Editing a nanobody against a bacterial glutaredoxin

The nanobody covers an exposed beta strand of a bacterial glutaredoxin, along with nearby loops and parts of the flanking helices. Its CDR3 loop lies alongside that strand, backbone to backbone, while CDR2 rests on neighbouring nonpolar side chains. All structures and outcomes here are computed predictions, so experiments might show something different.

Target sequence: MDSLILKNQITIFTTTYCPYCTFAKDFLTRNALPFVEIDVTGNTSFREDLVKKTGGRTTVPQIFIGETSIGGYDDLMALSKTNNFEKLLKNAGIMLKNPLD

Starting nanobody: QVQLQESGGGLVQAGGSLRLSCAASGRTSILKVMGWFRQAPGKEREFVAAIFVSLPNTYDADSVKGRFAISRDNAKNTVYLQMNSLKPEDTAVYYCAAGTTLTISTNAEKYDYWGQGTQVTVSS

This is the structural model for those sequences.
Amino acid sequence: MDSLILKNQITIFTTTYCPYCTFAKDFLTRNALPFVEIDVTGNTSFREDLVKKTGGRTTVPQIFIGETSIGGYDDLMALSKTNNFEKLLKNAGIMLKNPLD
Amino acid sequence: QVQLQESGGGLVQAGGSLRLSCAASGRTSILKVMGWFRQAPGKEREFVAAIFVSLPNTYDADSVKGRFAISRDNAKNTVYLQMNSLKPEDTAVYYCAAGTTLTISTNAEKYDYWGQGTQVTVSS
């Protein structure tokens, strides 16, 4: 688990046929934010580790900016409206090149 | 309109090393990610490693972390997979893959272009 969540990237944990995963990835893509997608479909033990790492979240998507768990799609959207979003991206070495869409 | 050509596969003893190359040709300007998957007999294709074309970031599967290293030479539109400390379980056909979005994905379905594959056989 920890080797998959790296300090210098956005990591998103997804499953197949997950609309909110698609929405989150679309947001990241249209804003030119690079990310690593880890599909956890059918991997029960891995999903249990993810619940522990996120402090109890059981759903997908699970989004990390660097090592920080920010939650799911709704959390990403809420965060994106604050100055904290750009701060977290910068701390992870990610430059926001254009205003958010 | 993008072609990927792998090279560098072969037979090697356990503990040995190989370096795979993947040269991209055609409309390479659309590529954002290049990487490697592998498929052992009777198994599904599995993610090995990938690198962004224009960013330094890489991502390696846990099964190869510390042993394999991906790199690129953008002047040649080529990515390399340095495979060290090889084990018999690394035996597979290795496929080069490339995508057009700024996304490294462990899901093979997210990659638009594929090479023909190169066999790596690790003997005990």
């Amino acid at each position: 688990m920890d080797s998959l969540i790296l300090k210098n990237q956005i990591t998103i944990f997804t499953t197949t046929y997950c609309p909110y995963c698609t929405f989150a990835k679309d947001f990241l893509t249209r804003n030119a934010l690079p990310f690593v997608e880890i599909d956890v479909t059918g991997n029960t033990s891995f999903r249990e580790d993810l619940v522990k790492k996120t402090g109890g979240r059981t759903t997908v998507p699970q989004i990390f900016i660097g090592e920080t768990s920010i939650g799911g799609y709704d959390d990403l959207m809420a965060l994106s409206k604050t100055n904290n979003f750009e701060k977290l991206l910068k701390n992870a070495g990610i430059m926001l090149k254009n205003p958010l869409d | 309109q993008v072609q990927l050509q792998e090279s560098g596969g072969g037979l090697v003893q356990a503990g040995g090393s190989l370096r795979l190359s993947c040269a991209a040709s055609g409309r390479t300007s659309i590529l954002k990610v290049m990487g490697w998957f592998r498929q052992a007999p009777g198994k599904e294709r599995e993610f090995v490693a990938a690198i962004f074309v224009s960013l330094p970031n890489t991502y390696d599967a846990d099964s190869v972390k510390g042993r394999f290293a991906i790199s690129r030479d953008n002047a040649k539109n080529t990515v390399y997979l340095q495979m060290n400390s090889l084990k018999p379980e690394d035996t597979a056909v290795y496929y080069c893959a490339a995508g057009t979005t700024l996304t490294i994905s462990t899901n093979a379905e997210k990659y638009d272009y594929w090479g023909q594959g190169t066999q790596v056989t690790v003997s005990s």

Numbering is sequential along each chain, with no antibody scheme applied. Every edit is made in the nanobody, and each design is built on and compared with the current lead, initially the starting sequence.

1. Is binding preserved with alanine in place of Leu55, asparagine in place of Tyr59 and serine in place of Thr106? Leu55 touches target Pro34, Tyr59 covers target Leu4, Val36 and Ile38, and Thr106 runs along target Glu37 to Asp39. Result: No, predicted binding is greatly reduced. No reliable pose emerges. Lost nonpolar surface is a plausible cause, though the edits cannot be separated.

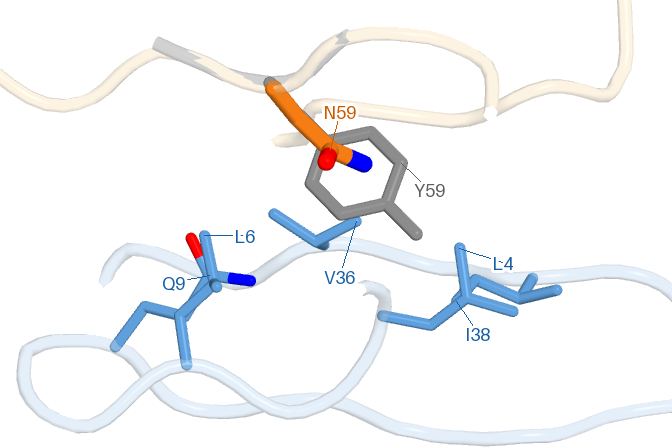
Asparagine (orange) in place of Tyr59 (gray), overlaid on the earlier pose beside target Leu4, Val36 and Ile38 (blue). These views use one predicted model apiece and draw its polar contacts as dashes; the text goes by what most predictions agree on, which may be fewer bonds.

2. Would you expect tryptophan in place of Phe52 and threonine in place of Ile104 to help engagement? Phe52 rests on target Pro34; Ile104 touches target Val36 and pairs with the backbone of Phe35 and Glu37. Result: No, they should hinder it severely. The nanobody's placement becomes uncertain. The larger ring may crowd the proline, or threonine may be too polar beside the valine.

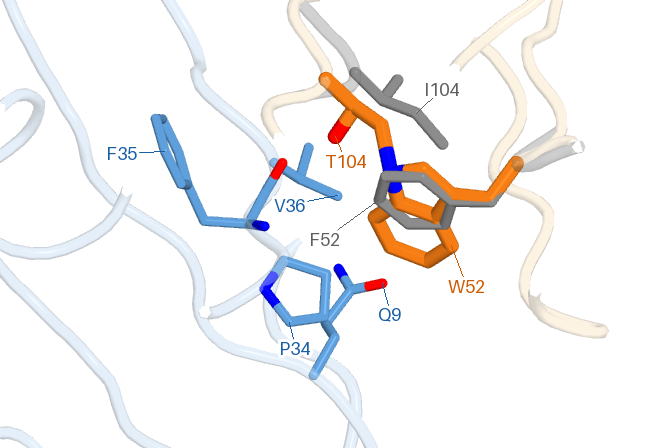
Threonine in place of Ile104 and tryptophan in place of Phe52, overlaid on the earlier pose near target Pro34, Phe35 and Val36.

3. Does leucine in place of Asn57, which hydrogen-bonds to the backbone of target Asn8, improve recognition? Result: No, predicted recognition worsens. The complex has no dependable pose. Leucine's side chain cannot form that hydrogen bond, which probably helps position CDR2.

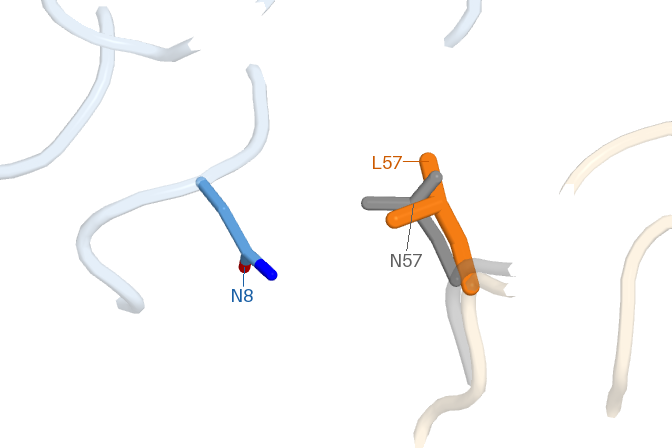
Leucine in place of Asn57, overlaid on the earlier pose beside target Asn8.

4. Does the nanobody hold on more tightly with arginine in place of both Leu55 and Glu109? Leu55 touches target Pro34, while Glu109 has no steady partner. Result: Seemingly yes; modelled binding improves, and this becomes the current lead. Arg55 keeps the proline contact, presumably through its hydrocarbon stem, and Arg109 grazes target Thr16. Added positive charge may suit the acidic target strand, but neither edit is tested alone.

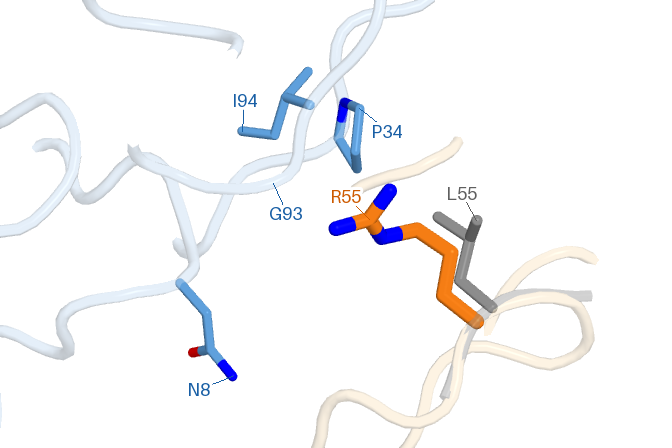
Arginine in place of Leu55, with target Asn8, Pro34, Gly93 and Ile94.

5. Is binding preserved with valine in place of Thr101, which has no consistent contact with the target? Result: No, it is predicted to fall. Val101 only brushes target Thr29, and neighbouring Leu102 loses its contact with target Ala32 and its backbone hydrogen bond to Phe35. Valine resembles threonine in shape, so the missing hydroxyl may have helped keep the loop aligned.

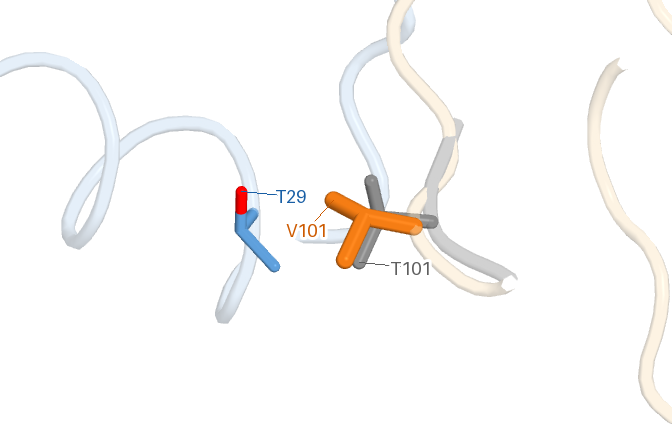
Valine in place of Thr101, beside target Thr29.

6. Would you expect valine in place of Leu102 and serine in place of Ile104 to help engagement? Both old residues pair with the target strand, Leu102 also touching target Ala32 and Pro34, and Ile104 target Val36. Result: No, predicted engagement is far poorer. No trustworthy pose is found. Backbone pairing probably needs shelter from nonpolar side chains, and both edits shrink them.

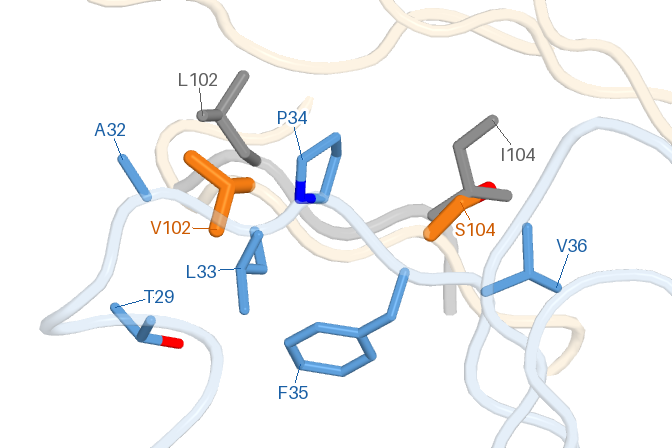
Serine in place of Ile104 and valine in place of Leu102, with target Ala32, Pro34, Phe35 and Val36.

7. Does asparagine in place of both Tyr59 and Lys110 improve recognition? Tyr59 spans target Leu4, Val36 and Ile38, while Lys110 sits near the like charge of target Lys25. Result: No, computed recognition worsens sharply. Asn59 reaches only Val36, and Asn110 has no steady partner. Uncovering the nonpolar patch likely outweighs any relief from repulsion.

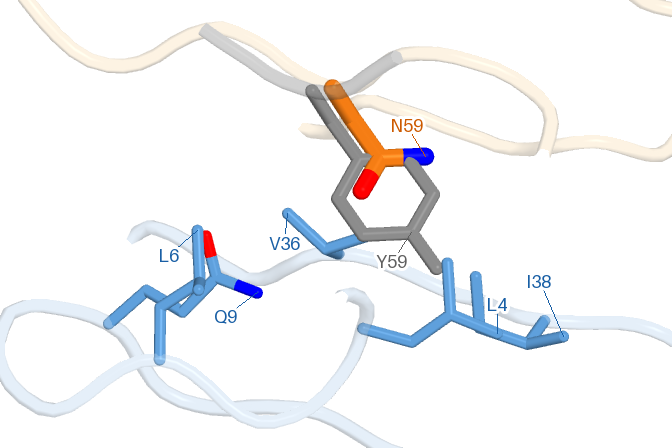
Asparagine in place of Tyr59, with target Leu4, Val36 and Ile38.

8. Does the nanobody hold on more tightly with leucine in place of Arg55, tyrosine in place of Leu102 and lysine in place of Arg109? Arg55 touches target Pro34, Leu102 meets target Ala32 and Pro34, and Arg109 skims target Thr16. Result: Seemingly not; its predicted grip loosens greatly. The pose is too uncertain to reveal contacts. Tyrosine may be too bulky here, although losing the arginines could also matter.

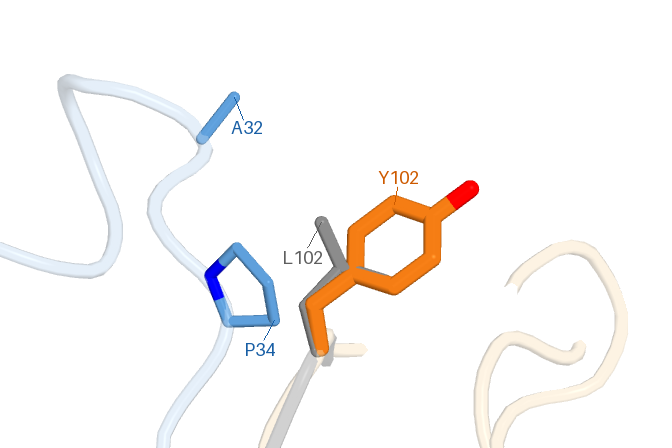
Tyrosine in place of Leu102, with target Ala32 and Pro34.

9. Is binding preserved with leucine in place of Thr106? This threonine touches target Ile38 and hydrogen-bonds with the backbone of Glu37 and Asp39. Result: No, modelled binding drops steeply. The nanobody adopts another pose, with Leu106 only glancing off target Asp39, Thr41 and Asn43. This end of the paired strand appears to need a compact, polar side chain.

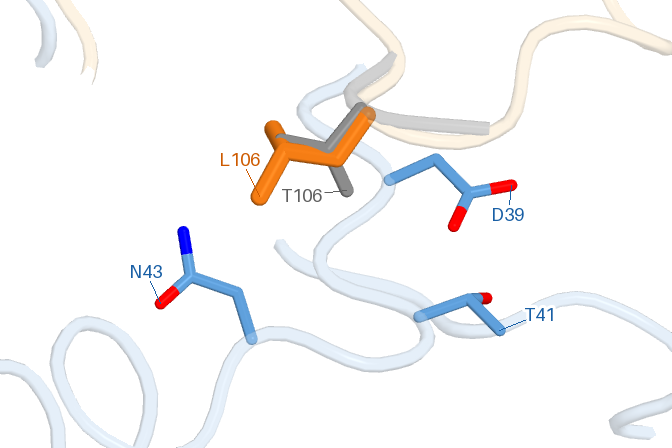
Leucine in place of Thr106 near target Asp39, Thr41 and Asn43, with the old binder overlaid on the new pose.

10. Would you expect tyrosine in place of Arg55 and valine in place of Ile104 to help engagement? Arg55 lies against target Pro34, and Ile104 pairs with the strand beside target Val36. Result: No, they should hinder it greatly. The nanobody cannot be placed with confidence. A rigid ring may fit poorly at position 55, or even a small trim at 104 may be costly.

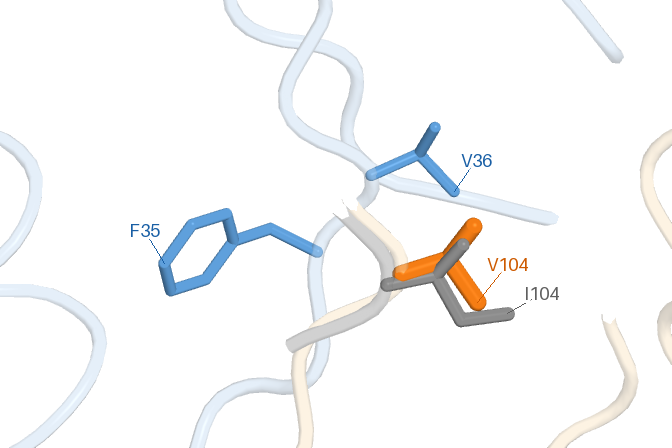
Valine in place of Ile104, with target Phe35 and Val36.

11. Does glutamine in place of Lys110, which lies close to target Lys25, improve recognition? Result: Yes, predicted recognition improves, and the edit joins the current lead. Gln110 lightly touches target Lys25 and Glu37, and the nanobody's Thr101 now settles against target Thr29. A neutral side chain likely removes the repulsion between lysines. That points to position 59 as the more probable problem in design 7, which also removed this charge.

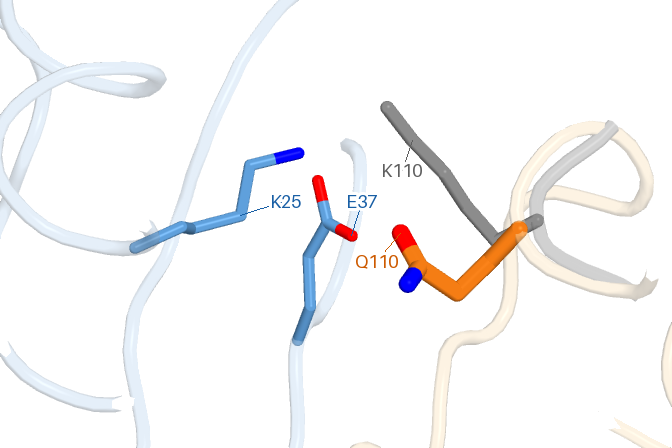
Glutamine in place of Lys110, with target Lys25 and Glu37.

12. Does the nanobody hold on more tightly with leucine in place of Thr103, which rests against target Phe35? Result: Seemingly not; its modelled grip is far looser. The pose changes, and Leu103 meets target Glu37 instead of Phe35. In this sequence context, the larger side chain may disturb the seating of CDR3.

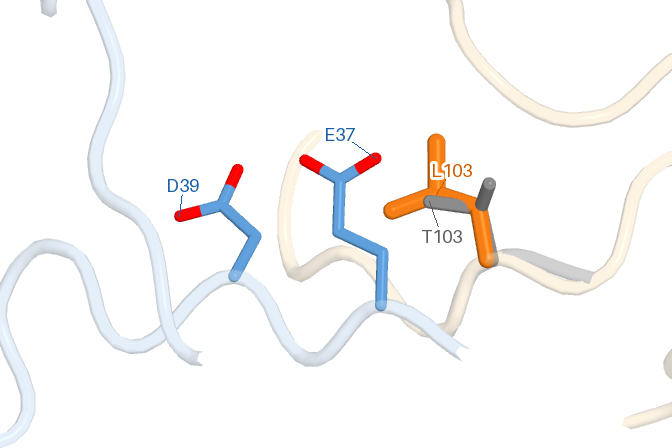
Leucine in place of Thr103 near target Glu37 and Asp39, with the old binder overlaid on the new pose.

13. Is binding preserved with lysine in place of Asn107, which hydrogen-bonds to target Asp39? Result: Yes, predicted binding is essentially preserved, and the current lead stays as it is. Lys107 forms a salt bridge with target Glu37, touches Asp39 and hydrogen-bonds to the backbone of Thr15. It also approaches target Lys25, so repulsion and the lost Asp39 bond may cancel those gains.

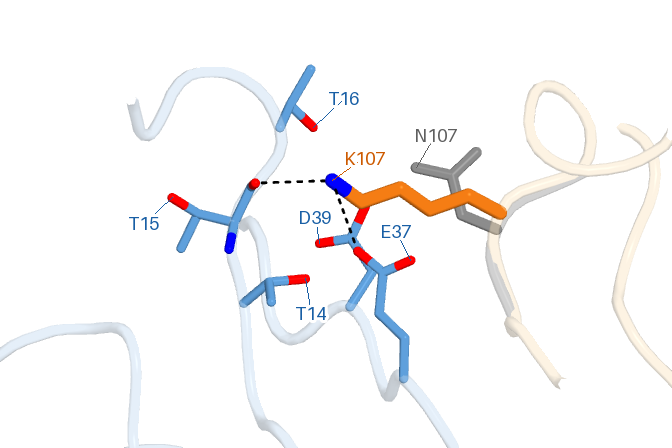
Lysine in place of Asn107, with target Thr15, Glu37 and Asp39.

14. Would you expect phenylalanine in place of Tyr59, arginine in place of Thr100 and leucine in place of Thr103 to help engagement? Tyr59 covers target Leu4, Val36 and Ile38, Thr100 has no regular partner, and Thr103 touches target Phe35. Result: Yes, they should help, and all three enter the current lead. Phe59 covers the same patch, Arg100 makes no steady contact, and Leu103 reaches both Phe35 and Glu37 on the target. The nanobody's Asp62 also gains contact with target Leu4. Since Leu103 alone fares badly, one or both companion edits seem to accommodate it, though the contacts do not show how.

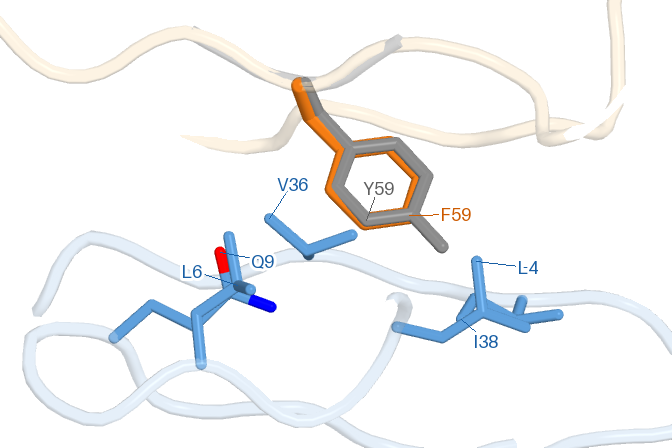
Phenylalanine in place of Tyr59, with target Leu4, Val36 and Ile38.

15. Do isoleucine in place of Phe59 and histidine in place of Thr106 improve recognition? Phe59 lies over target Leu4, Val36 and Ile38, and Thr106 bonds to the backbone of target Glu37 and Asp39. Result: No, predicted recognition is much worse. In an altered pose, Ile59 trades target Val36 for Phe46, and His106 hydrogen-bonds to target Asn43. As in design 9, bulk at 106 may break the strand pairing, though the lost ring could contribute.

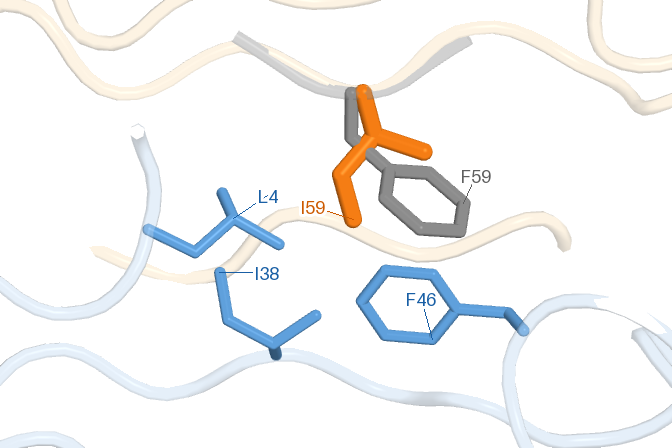
Isoleucine in place of Phe59 near target Leu4, Ile38 and Phe46, with the old binder overlaid on the new pose.

16. Does the nanobody hold on more tightly with leucine in place of Arg55 and tyrosine in place of Phe59? Arg55 touches target Pro34 and now hydrogen-bonds to the backbone of Gly93; Phe59 covers target Leu4, Val36 and Ile38. Result: Seemingly not; its computed grip weakens sharply. The pose shifts: Leu55 merely brushes target Gln9 and Val36, while Tyr59 meets target Leu4, Ile38 and Phe46 and hydrogen-bonds to Asn43. Losing the Gly93 bond may matter, or Tyr59 may combine poorly with Leu103, a pairing shared with design 12.

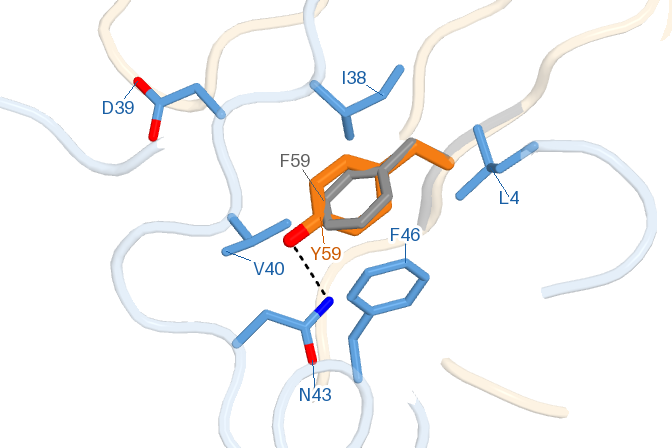
Tyrosine in place of Phe59 near target Leu4, Ile38, Asn43 and Phe46, with the old binder overlaid on the new pose.

The best overall is design 14, with a confidently modelled interface and far better predicted binding than the start. It carries Arg55, Phe59, Arg100, Leu103, Arg109 and Gln110.

Final nanobody: QVQLQESGGGLVQAGGSLRLSCAASGRTSILKVMGWFRQAPGKEREFVAAIFVSRPNTFDADSVKGRFAISRDNAKNTVYLQMNSLKPEDTAVYYCAAGRTLLISTNARQYDYWGQGTQVTVSS

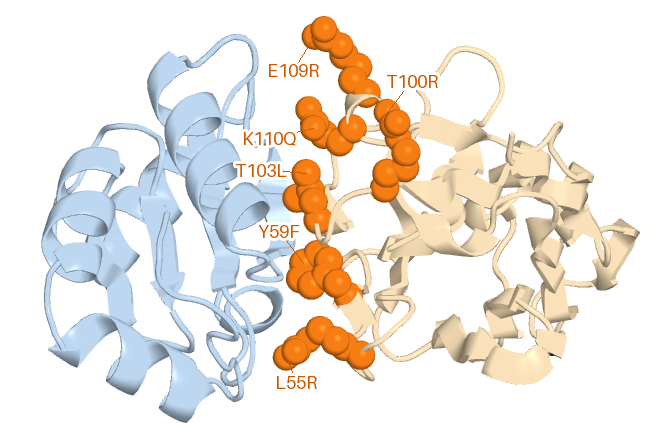
The final complex, with the target pale blue, the binder pale orange and side chains that differ from the start as orange spheres.

The predictions favor a CDR3 that pairs with the backbone of target Phe35 and Glu37, using nonpolar Leu102 and Ile104 and small, polar Thr106. Thr101 seems to support that alignment, while Ser105 and Asn107 hydrogen-bond to target Glu37 and Asp39. In CDR2, they favor an aromatic ring at 59 over target Leu4, Val36 and Ile38, Phe52 and Arg55 against target Pro34, and Asn57 bonded to the backbone of target Asn8. Several of these preferences rest on combined edits.

The predictions argue against bulk at 106, smaller side chains at 104, nonpolar replacements at 57 and 101, and positive charge beside target Lys25, where neutral Gln110 does better. Leucine at 103 is favored only in the company of the other final edits, so it should be judged together with them.